The target, a bacterial ParB-like nuclease family protein, had this sequence: MRKQYHLRSSLRGLLAWDVHRLIALTETQALPHVSIPLSSIRELDECFWFQDENSPPTCRAIAEHAKLIAETDLAYPLILSSDGRVMDGMHRVAKALMLGREHITAVQFTADPEPDYIGVPEDKLPY

The starting binder, an antibody Fv, had these variable domains: VH: EVQLVQSGAEVKKPGSSVKVSCKASGYNATSYPMSWVRQAPGQGLEWMGEIQAVLDEIYYAQKFQGRVTITADESTSTAYMELSSLRSEDTAVYYCARVDTGGGGTLAYWGQGTLVTVSS VL: NFMLTQPHSVSESPGKTVTISCTRSSGSIGSNDVQWYQQRPGSAPTTVIYRNRNRPSGVPDRFSGSIDSSSNSASLTISGLKTEDEADYYCQSVDFSQISAVFGGGTKLTVL

Folding the sequences together gives this model.
């Protein structure tokens, strides 16, 4: 299973959450599974994977994401922050869209957990 | 629906203090960072500080360090900004704004603004 | 620490395209996300661009954002200019070294 982080901006730099910890927290908190419309997922219309000039949407980058989309399993729910942002499962969202689905299964935090890392550049996060 | 409703306009004398409230509805004010931004008449936006209650951190712009106090009360879902030792140049509209950290730190939701007039 | 510099004013005719620049004084413009706000007289600002190029729901696609590393600037471009676009526009970024939000000085857009 590949190492993944959910990333956000802050005054102190990058906030990062280990996705494996997020999964464990959703299970420990017994968050209910809900069905949400794909139209509510803001990240579908954002430059989510290609946010800066060092991450251009080259044909290679597109193919690598397409591979991840093909390999992902829709049986696992998205993890949403309390404000409805995708913390985990953006490749599952993309797969659901490509399959013509209107909804996807998610769990949503009522209060967001504290980040695992603050101010660590993405290329320095533990693998 | 996310809404930020601020306290009403105030007229203050130099040397006094003002405390502006910002009540969040649709979420709790302590759940997301809250910035305070002011705008003097005819001037641009000026960041004053931000409370990041989830991280137990509060940050102030250098210009206001020592005069500004930002707090939040979870039980009432209300953030506060207090500015002391007021001067005439502190006459401005004061805004609270909720920070969207998933949106690059954008100030995504703004209160309606509170006019503070400092005059003798 | 750094400053963000915007032109004081720009003007253009309806239907045309206008570009508002936001130049960073030190460090790379690409190191920190750039937001753009629109403010009409008497109103609170509203976001028109976040994270350099993303539009919030409800913002027309004629608004676009870009970053140019060679000039160390961000740009807000408004195509198909309409009279309702007449407003003040602010760029904003974060200075991690000062742990502060930084606004540009603002640009008044006049639609003639």
């Amino acid at each position: 299973m590949r190492k993944q982080y959910h990333l956000r901006s802050s005054l102190r730099g990058l906030l990062a959450w280990d996705v494996h910890r997020l999964i464990a927290l959703t299970e420990t908190q017994a968050l209910p599974h809900v069905s949400i419309p794909l139209s509510s997922i803001r990240e579908l219309d954002e430059c989510f994977w290609f946010q800066d000039e060092n991450s251009p949407p080259t044909c290679r980058a597109i193919a690598e994401h397409a591979k991840l989309i093909a390999e992902t399993d829709l049986a696992y729910p998205l993890i949403l922050s309390s404000d409805g942002r995708v913390m985990d499962g953006m490749h599952r969202v993309a797969k659901a869209l490509m399959l013509g689905r209107e909804h996807i299964t998610a769990v949503q935090f009522t209060a967001d957990p504290e980040p695992d890392y603050i101010g660590v550049p993405e290329d320095k996060l533990p693998y | 629906e996310v809404q930020l409703v601020q306290s009403g306009a105030e007229v203050k004398k130099p040397g006094s203090s003002v405390k502006v409230s910002c009540k969040a509805s649709g979420y709790n004010a302590t759940s997301y960072p809250m910035s305070w931004v002011r705008q003097a008449p005819g001037q641009g936006l000026e960041w004053m500080g931000e409370i990041q209650a989830v991280l137990d951190e509060i940050y102030y712009a250098q210009k206001f360090q020592g005069r500004v106090t930002i707090t939040a009360d979870e039980s009432t879902s209300t953030a506060y900004m207090e500015l002391s030792s007021l001067r005439s140049e502190d006459t401005a509209v004061y805004y609270c704004a909720r920070v969207d950290t998933g949106g690059g730190g954008t100030l995504a939701y703004w209160g309606q603004g509170t006019l503070v007039t400092v005059s003798s | 620490n750094f400053m963000l510099t915007q032109p004081h004013s720009v003007s253009e005719s309806p239907g045309k395209t206008v570009t508002i620049s936001c130049t960073r004084s030190s460090g790379s413009i690409g190191s920190n996300d750039v937001q753009w706000y629109q403010q009409r007289p008497g109103s609170a600002p509203t976001t028109v661009i976040y994270r350099n190029r993303n539009r919030p729901s409800g913002v027309p696609d004629r608004f676009s954002g870009s970053i140019d590393s060679s000039s160390n600037s961000a740009s807000l471009t408004i195509s198909g200019l309409k009279t309702e676009d007449e407003a003040d526009y602010y760029c904003q970024s974060v200075d991690f070294s000062q742990i502060s939000a930084v606004f540009g000085g603002g640009t008044k857009l006049t639609v003639l």

HC and LC mark the binder's heavy and light chains, each numbered sequentially rather than by an antibody scheme. All structures and binding effects described here were computed, and none was measured.

The site consisted mostly of target loops. Target Leu11 lay among HC Trp47, Glu50 and Tyr59 and LC Val94 and Ile99, while neighbouring target Arg12 formed a salt bridge with HC Glu57. The region around CDR-L2 met target Glu46, Cys47, Phe50 and Gln51, and CDR-H1 and CDR-H3 together reached target Arg8, Ser9, Ser82, Asp83 and Arg85. Each candidate was made from, and compared with, the best design up to that point, called the parent sequence.

The first candidate combined HC Leu55 to Ile with HC Gly103 to Leu and was a far poorer predicted binder. HC Leu55, in CDR-H2, had rested against target Ile118, and HC Gly103, in CDR-H3, had grazed target Arg85. Isoleucine moves a branch closer to the backbone, while leucine adds bulk where there was no side chain. With no reliable model of the complex, neither edit could be singled out.

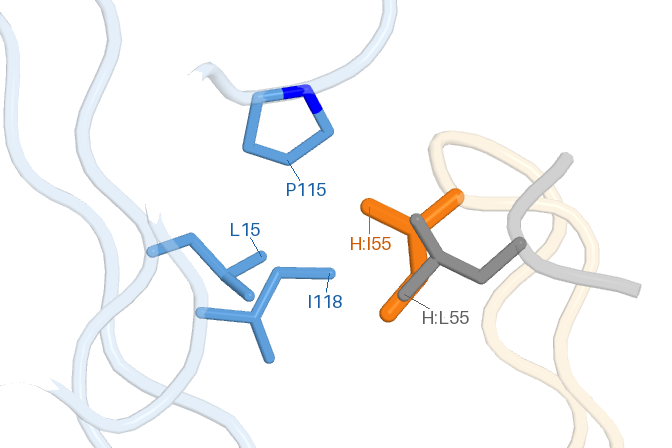
HC Leu55 to Ile is shown near target Leu15, Pro115 and Ile118, with the old side chain gray, the new one orange and target residues blue. In every panel, a dashed line is a polar contact in that particular model; some don't hold up in repeat predictions, and the text doesn't count them.

LC Val94 to Tyr, in CDR-L3, brought a large predicted loss. The valine had been one of the side chains surrounding target Leu11. The candidate could not be placed on the target with confidence, but a plausible inference is that the much larger ring crowded the space the leucine needed.

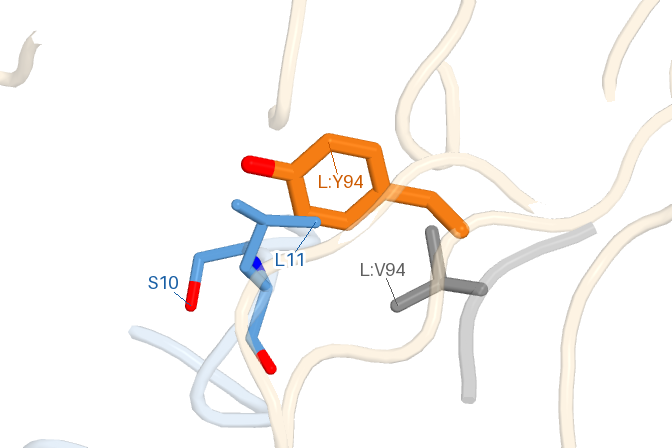
LC Val94 to Tyr is laid onto the parent sequence's pose beside target Ser10 and Leu11.

With HC Gly103 to Asn and LC Tyr50 to Phe, the next candidate ranked lower. LC Tyr50, a framework residue, had lain against target Glu46 and hydrogen-bonded to it. Phenylalanine keeps the ring but lacks the hydroxyl, and asparagine adds a polar side chain near target Arg85. Either might have mattered, and the new binding geometry was uncertain.

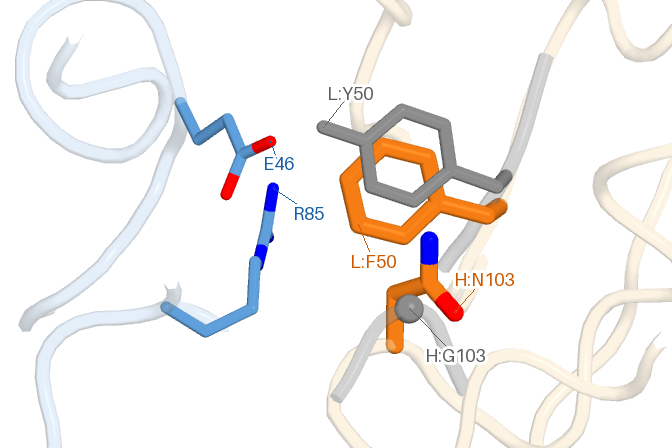
LC Tyr50 to Phe and HC Gly103 to Asn appear with target Glu46 and Arg85.

For HC Asp100 to Arg, in CDR-H3, the predicted effect was strongly negative. The aspartate had formed a salt bridge with target Arg85 while sitting close to the like charge of target Asp83. No dependable pose emerged, but reversing the charge probably turned that bridge into a repulsion, outweighing any relief near Asp83.

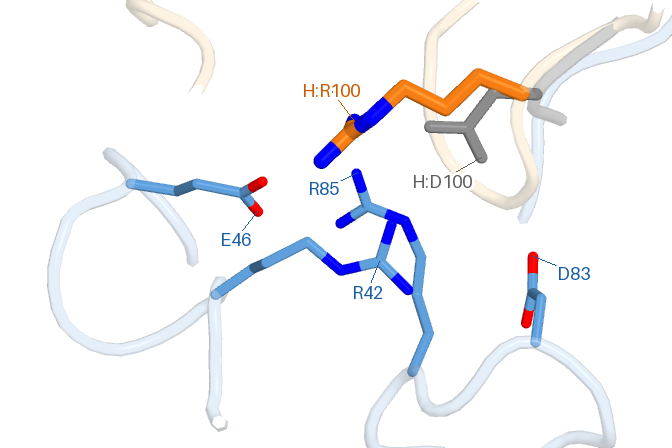
HC Asp100 to Arg is overlaid on the parent sequence's pose among target Arg42, Glu46, Asp83 and Arg85.

LC Phe96 to Asn, in CDR-L3, gave a large predicted gain and was carried forward. The phenylalanine had leaned on target Gly13, whereas the asparagine hydrogen-bonded to the backbone of target Ser10 and Leu11. A small amide suits an exposed stretch of backbone, whose polar groups a phenyl ring cannot satisfy. That benefit apparently outweighed the loss of a backbone hydrogen bond between HC Thr101 and target Ser9.

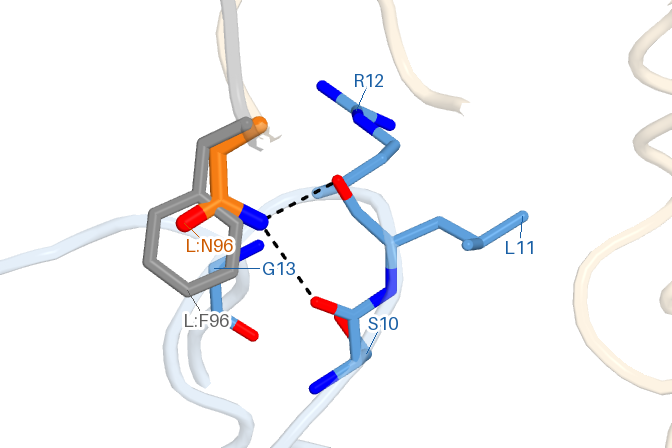
LC Phe96 to Asn is shown beside target Ser10, Leu11, Arg12 and Gly13.

A candidate pairing HC Thr101 to His with LC Tyr50 to Leu was expected to be a much weaker binder. In CDR-H3, the threonine had touched and hydrogen-bonded to target Arg8. The histidine instead hydrogen-bonded to target His6 and Asp112 and lay against target Trp17, Ser81, Arg85 and Met87, and HC Tyr32 also gained a bond to target Asp112. Meanwhile, LC Leu50 gave up target Glu46 and only brushed target Arg85, and LC Arg51 lost its hydrogen bond to target Gln51. The new contacts seemingly failed to replace the old, though the loss could not be assigned to one edit.

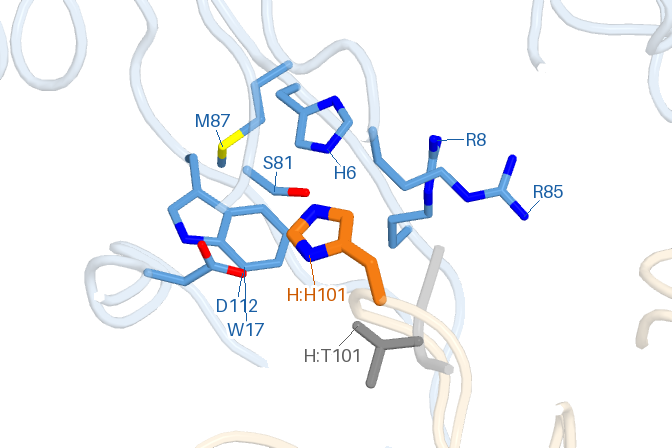
HC Thr101 to His appears with target His6, Arg8, Trp17, Ser81, Arg85, Met87 and Asp112.

HC Tyr59 to Thr together with LC Asp95 to Ser ranked far lower. In the parent sequence, the CDR-H2 tyrosine had lain against target Arg12, and the CDR-L3 aspartate had scarcely reached target Leu11. Threonine offers an arginine much less surface than a ring does, which could explain the result, but the edits were not separated and the complex was not reliably modelled.

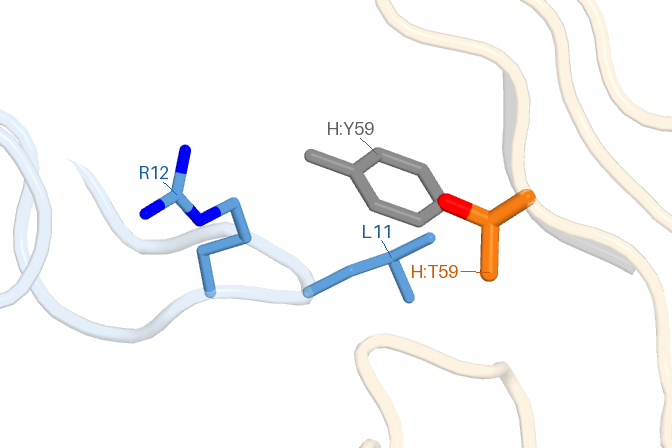
HC Tyr59 to Thr is laid onto the parent sequence's pose next to target Leu11 and Arg12.

LC Arg51 to Phe, in CDR-L2, made a far poorer predicted binder. Although close to the like charge of target Arg85, the arginine had formed a salt bridge with target Glu46 and had touched and hydrogen-bonded to target Gln51. Phenylalanine can supply neither polar interaction. The pose was uncertain, but presumably nothing in this sequence made up for them.

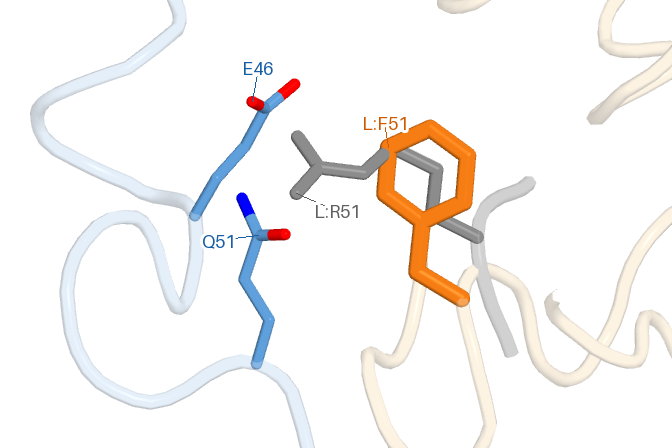
LC Arg51 to Phe is shown with target Glu46 and Gln51.

HC Glu50 to Arg, in CDR-H2, had a strongly negative predicted effect. The glutamate had helped enclose target Leu11 and had made no salt bridge to the target. A longer, oppositely charged side chain may have disturbed that enclosure, though there was no trustworthy pose to confirm it.

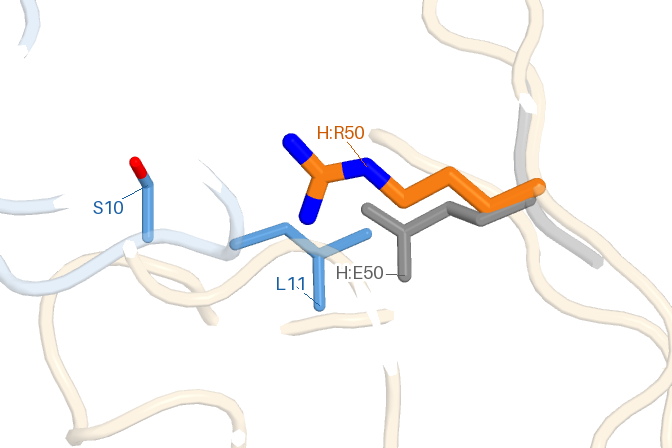
HC Glu50 to Arg is overlaid on the parent sequence's pose near target Ser10 and Leu11.

HC Gly103 to Trp produced a large predicted loss. The tryptophan settled against target Arg85, which the glycine had only grazed, so the contacts did not explain the result. CDR-H3 may have needed glycine's small size or backbone freedom here, an inference consistent with the earlier candidates carrying leucine and asparagine.

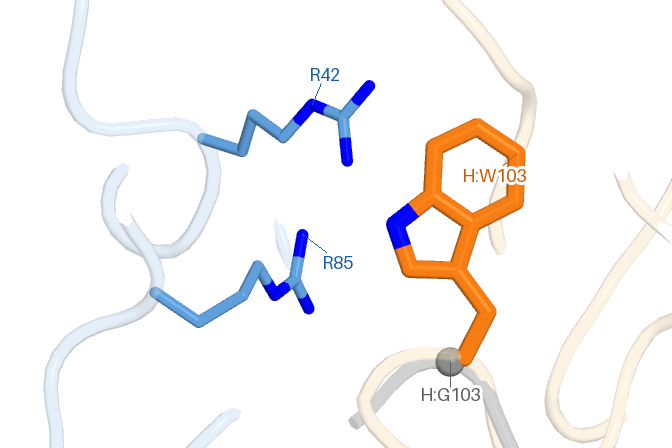
HC Gly103 to Trp appears beside target Arg42 and Arg85.

HC Arg98 to Ser, at the base of CDR-H3, left the ranking essentially unchanged and was not kept. The arginine had made only glancing contact with target Asp83, and the serine made no consistent contact with the target. This side chain seemed to contribute little to the interface.

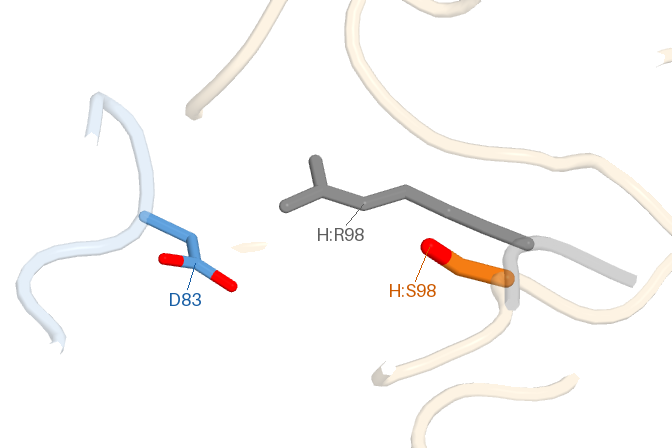
HC Arg98 to Ser is shown with target Asp83.

Combining LC Asp33 to Pro with LC Arg51 to Phe yielded a better predicted binder, which became the parent sequence. In CDR-L1, the proline rested on target Ser9, replacing the aspartate's hydrogen bond. The phenylalanine kept contact with target Gln51, while shedding the arginine's polar bonds and its like-charge encounter with target Arg85. LC Arg51 to Phe alone had ranked far lower against the same parent sequence, so adding the proline reversed that outcome. Perhaps removing both charges let a less polar patch form, whereas removing only the arginine left the aspartate poorly compensated. The proline was never tried alone.

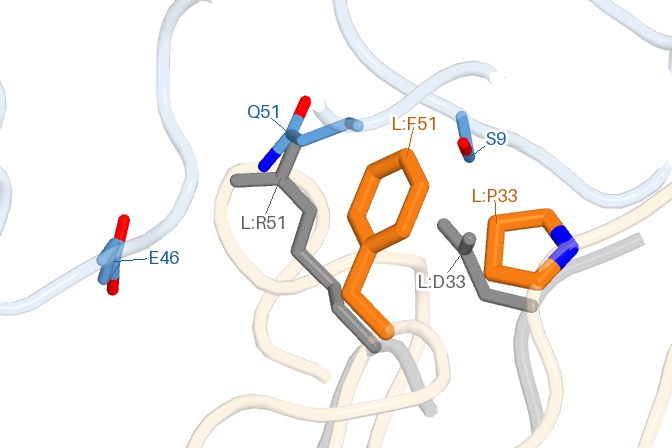
LC Arg51 to Phe and LC Asp33 to Pro appear with target Ser9, Glu46 and Gln51.

The candidate carrying HC Gly103 to Tyr and HC Gly104 to Asn was expected to bind much more weakly. These CDR-H3 glycines had lightly touched target Arg85 and Ser9, respectively. The new complex could not be modelled with confidence and the edits were not separated, but the result again suggested a loop that needed to stay compact or flexible.

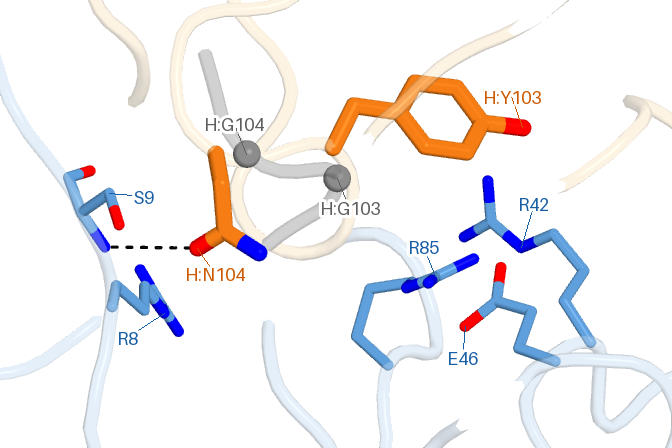
HC Gly103 to Tyr and HC Gly104 to Asn are shown among target Arg8, Ser9, Arg42, Glu46 and Arg85.

HC Val54 to Ile with LC Ile99 to Gly had a roughly neutral predicted effect, and the parent sequence stood. In CDR-H2, valine and isoleucine alike only skimmed target Glu114. In CDR-L3, glycine gave up most of the isoleucine's contact with target Leu11. Unless the edits offset each other, this part of the enclosure was dispensable.

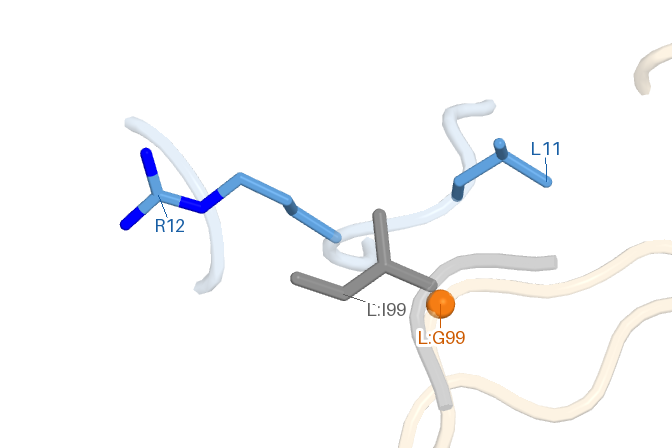
LC Ile99 to Gly is shown beside target Leu11 and Arg12.

HC Ala108 to Glu, in CDR-H3, ranked higher and was retained. The alanine had made no lasting target contact, whereas the longer, negatively charged glutamate formed a salt bridge with target Arg42, a likely source of the gain. Other contacts shifted too. HC Ser31 came against target Ser82 and Asp83 and hydrogen-bonded to Ser82, which lost its bond to HC Tyr32. HC Thr101 lost its packing against target Arg8, and the HC Gly102 backbone lost a hydrogen bond to target Arg85.

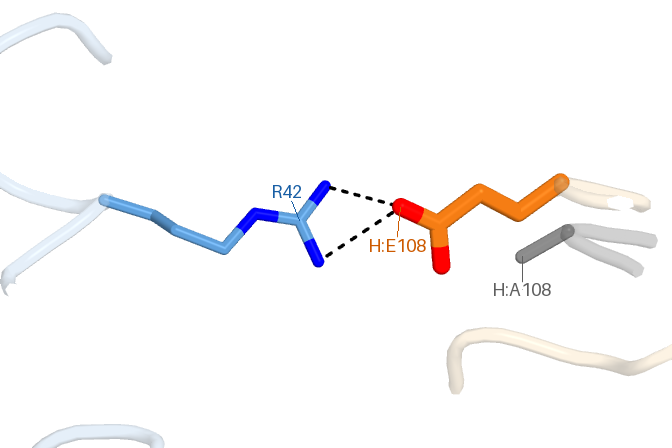
HC Ala108 to Glu appears with target Arg42.

That candidate was the best overall, carrying LC Phe96 to Asn, LC Asp33 to Pro, LC Arg51 to Phe and HC Ala108 to Glu. It ranked far higher than the start, and its interface was modelled with confidence.

Its sequence was: VH: EVQLVQSGAEVKKPGSSVKVSCKASGYNATSYPMSWVRQAPGQGLEWMGEIQAVLDEIYYAQKFQGRVTITADESTSTAYMELSSLRSEDTAVYYCARVDTGGGGTLEYWGQGTLVTVSS VL: NFMLTQPHSVSESPGKTVTISCTRSSGSIGSNPVQWYQQRPGSAPTTVIYFNRNRPSGVPDRFSGSIDSSSNSASLTISGLKTEDEADYYCQSVDNSQISAVFGGGTKLTVL

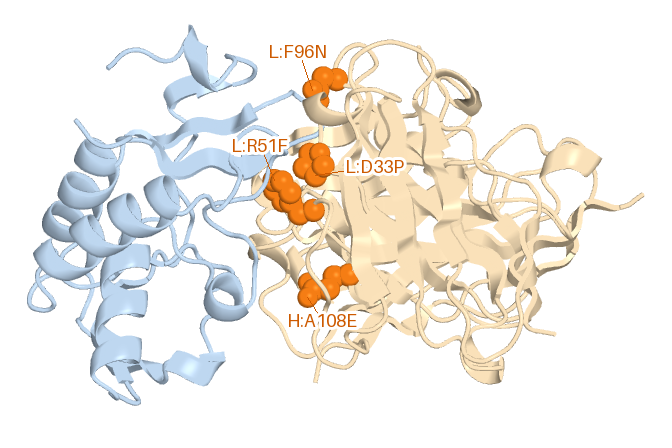
The whole final complex is shown with the target pale blue, the binder pale orange and side chains that differ from the start as orange spheres.

For this target, the predictions favored enclosing target Leu11 with HC Trp47, Glu50 and Tyr59 and a compact LC Val94, while a small amide at LC position 96 bonded to the adjoining target backbone. They favored acidic side chains at HC positions 100 and 108, facing the basic patch of target Arg42 and Arg85, and they favored LC Phe51 only alongside LC Pro33. The best design also kept hydroxyl-bearing LC Tyr50 on target Glu46 and HC Thr101 on target Arg8, with HC Glu57 and Tyr59 on target Arg12, although none of these was tested alone. The predictions argued against reversing the charge at HC position 50 or 100, putting a large ring at LC position 94, or replacing HC Gly103, even with a residue that touched more of the target.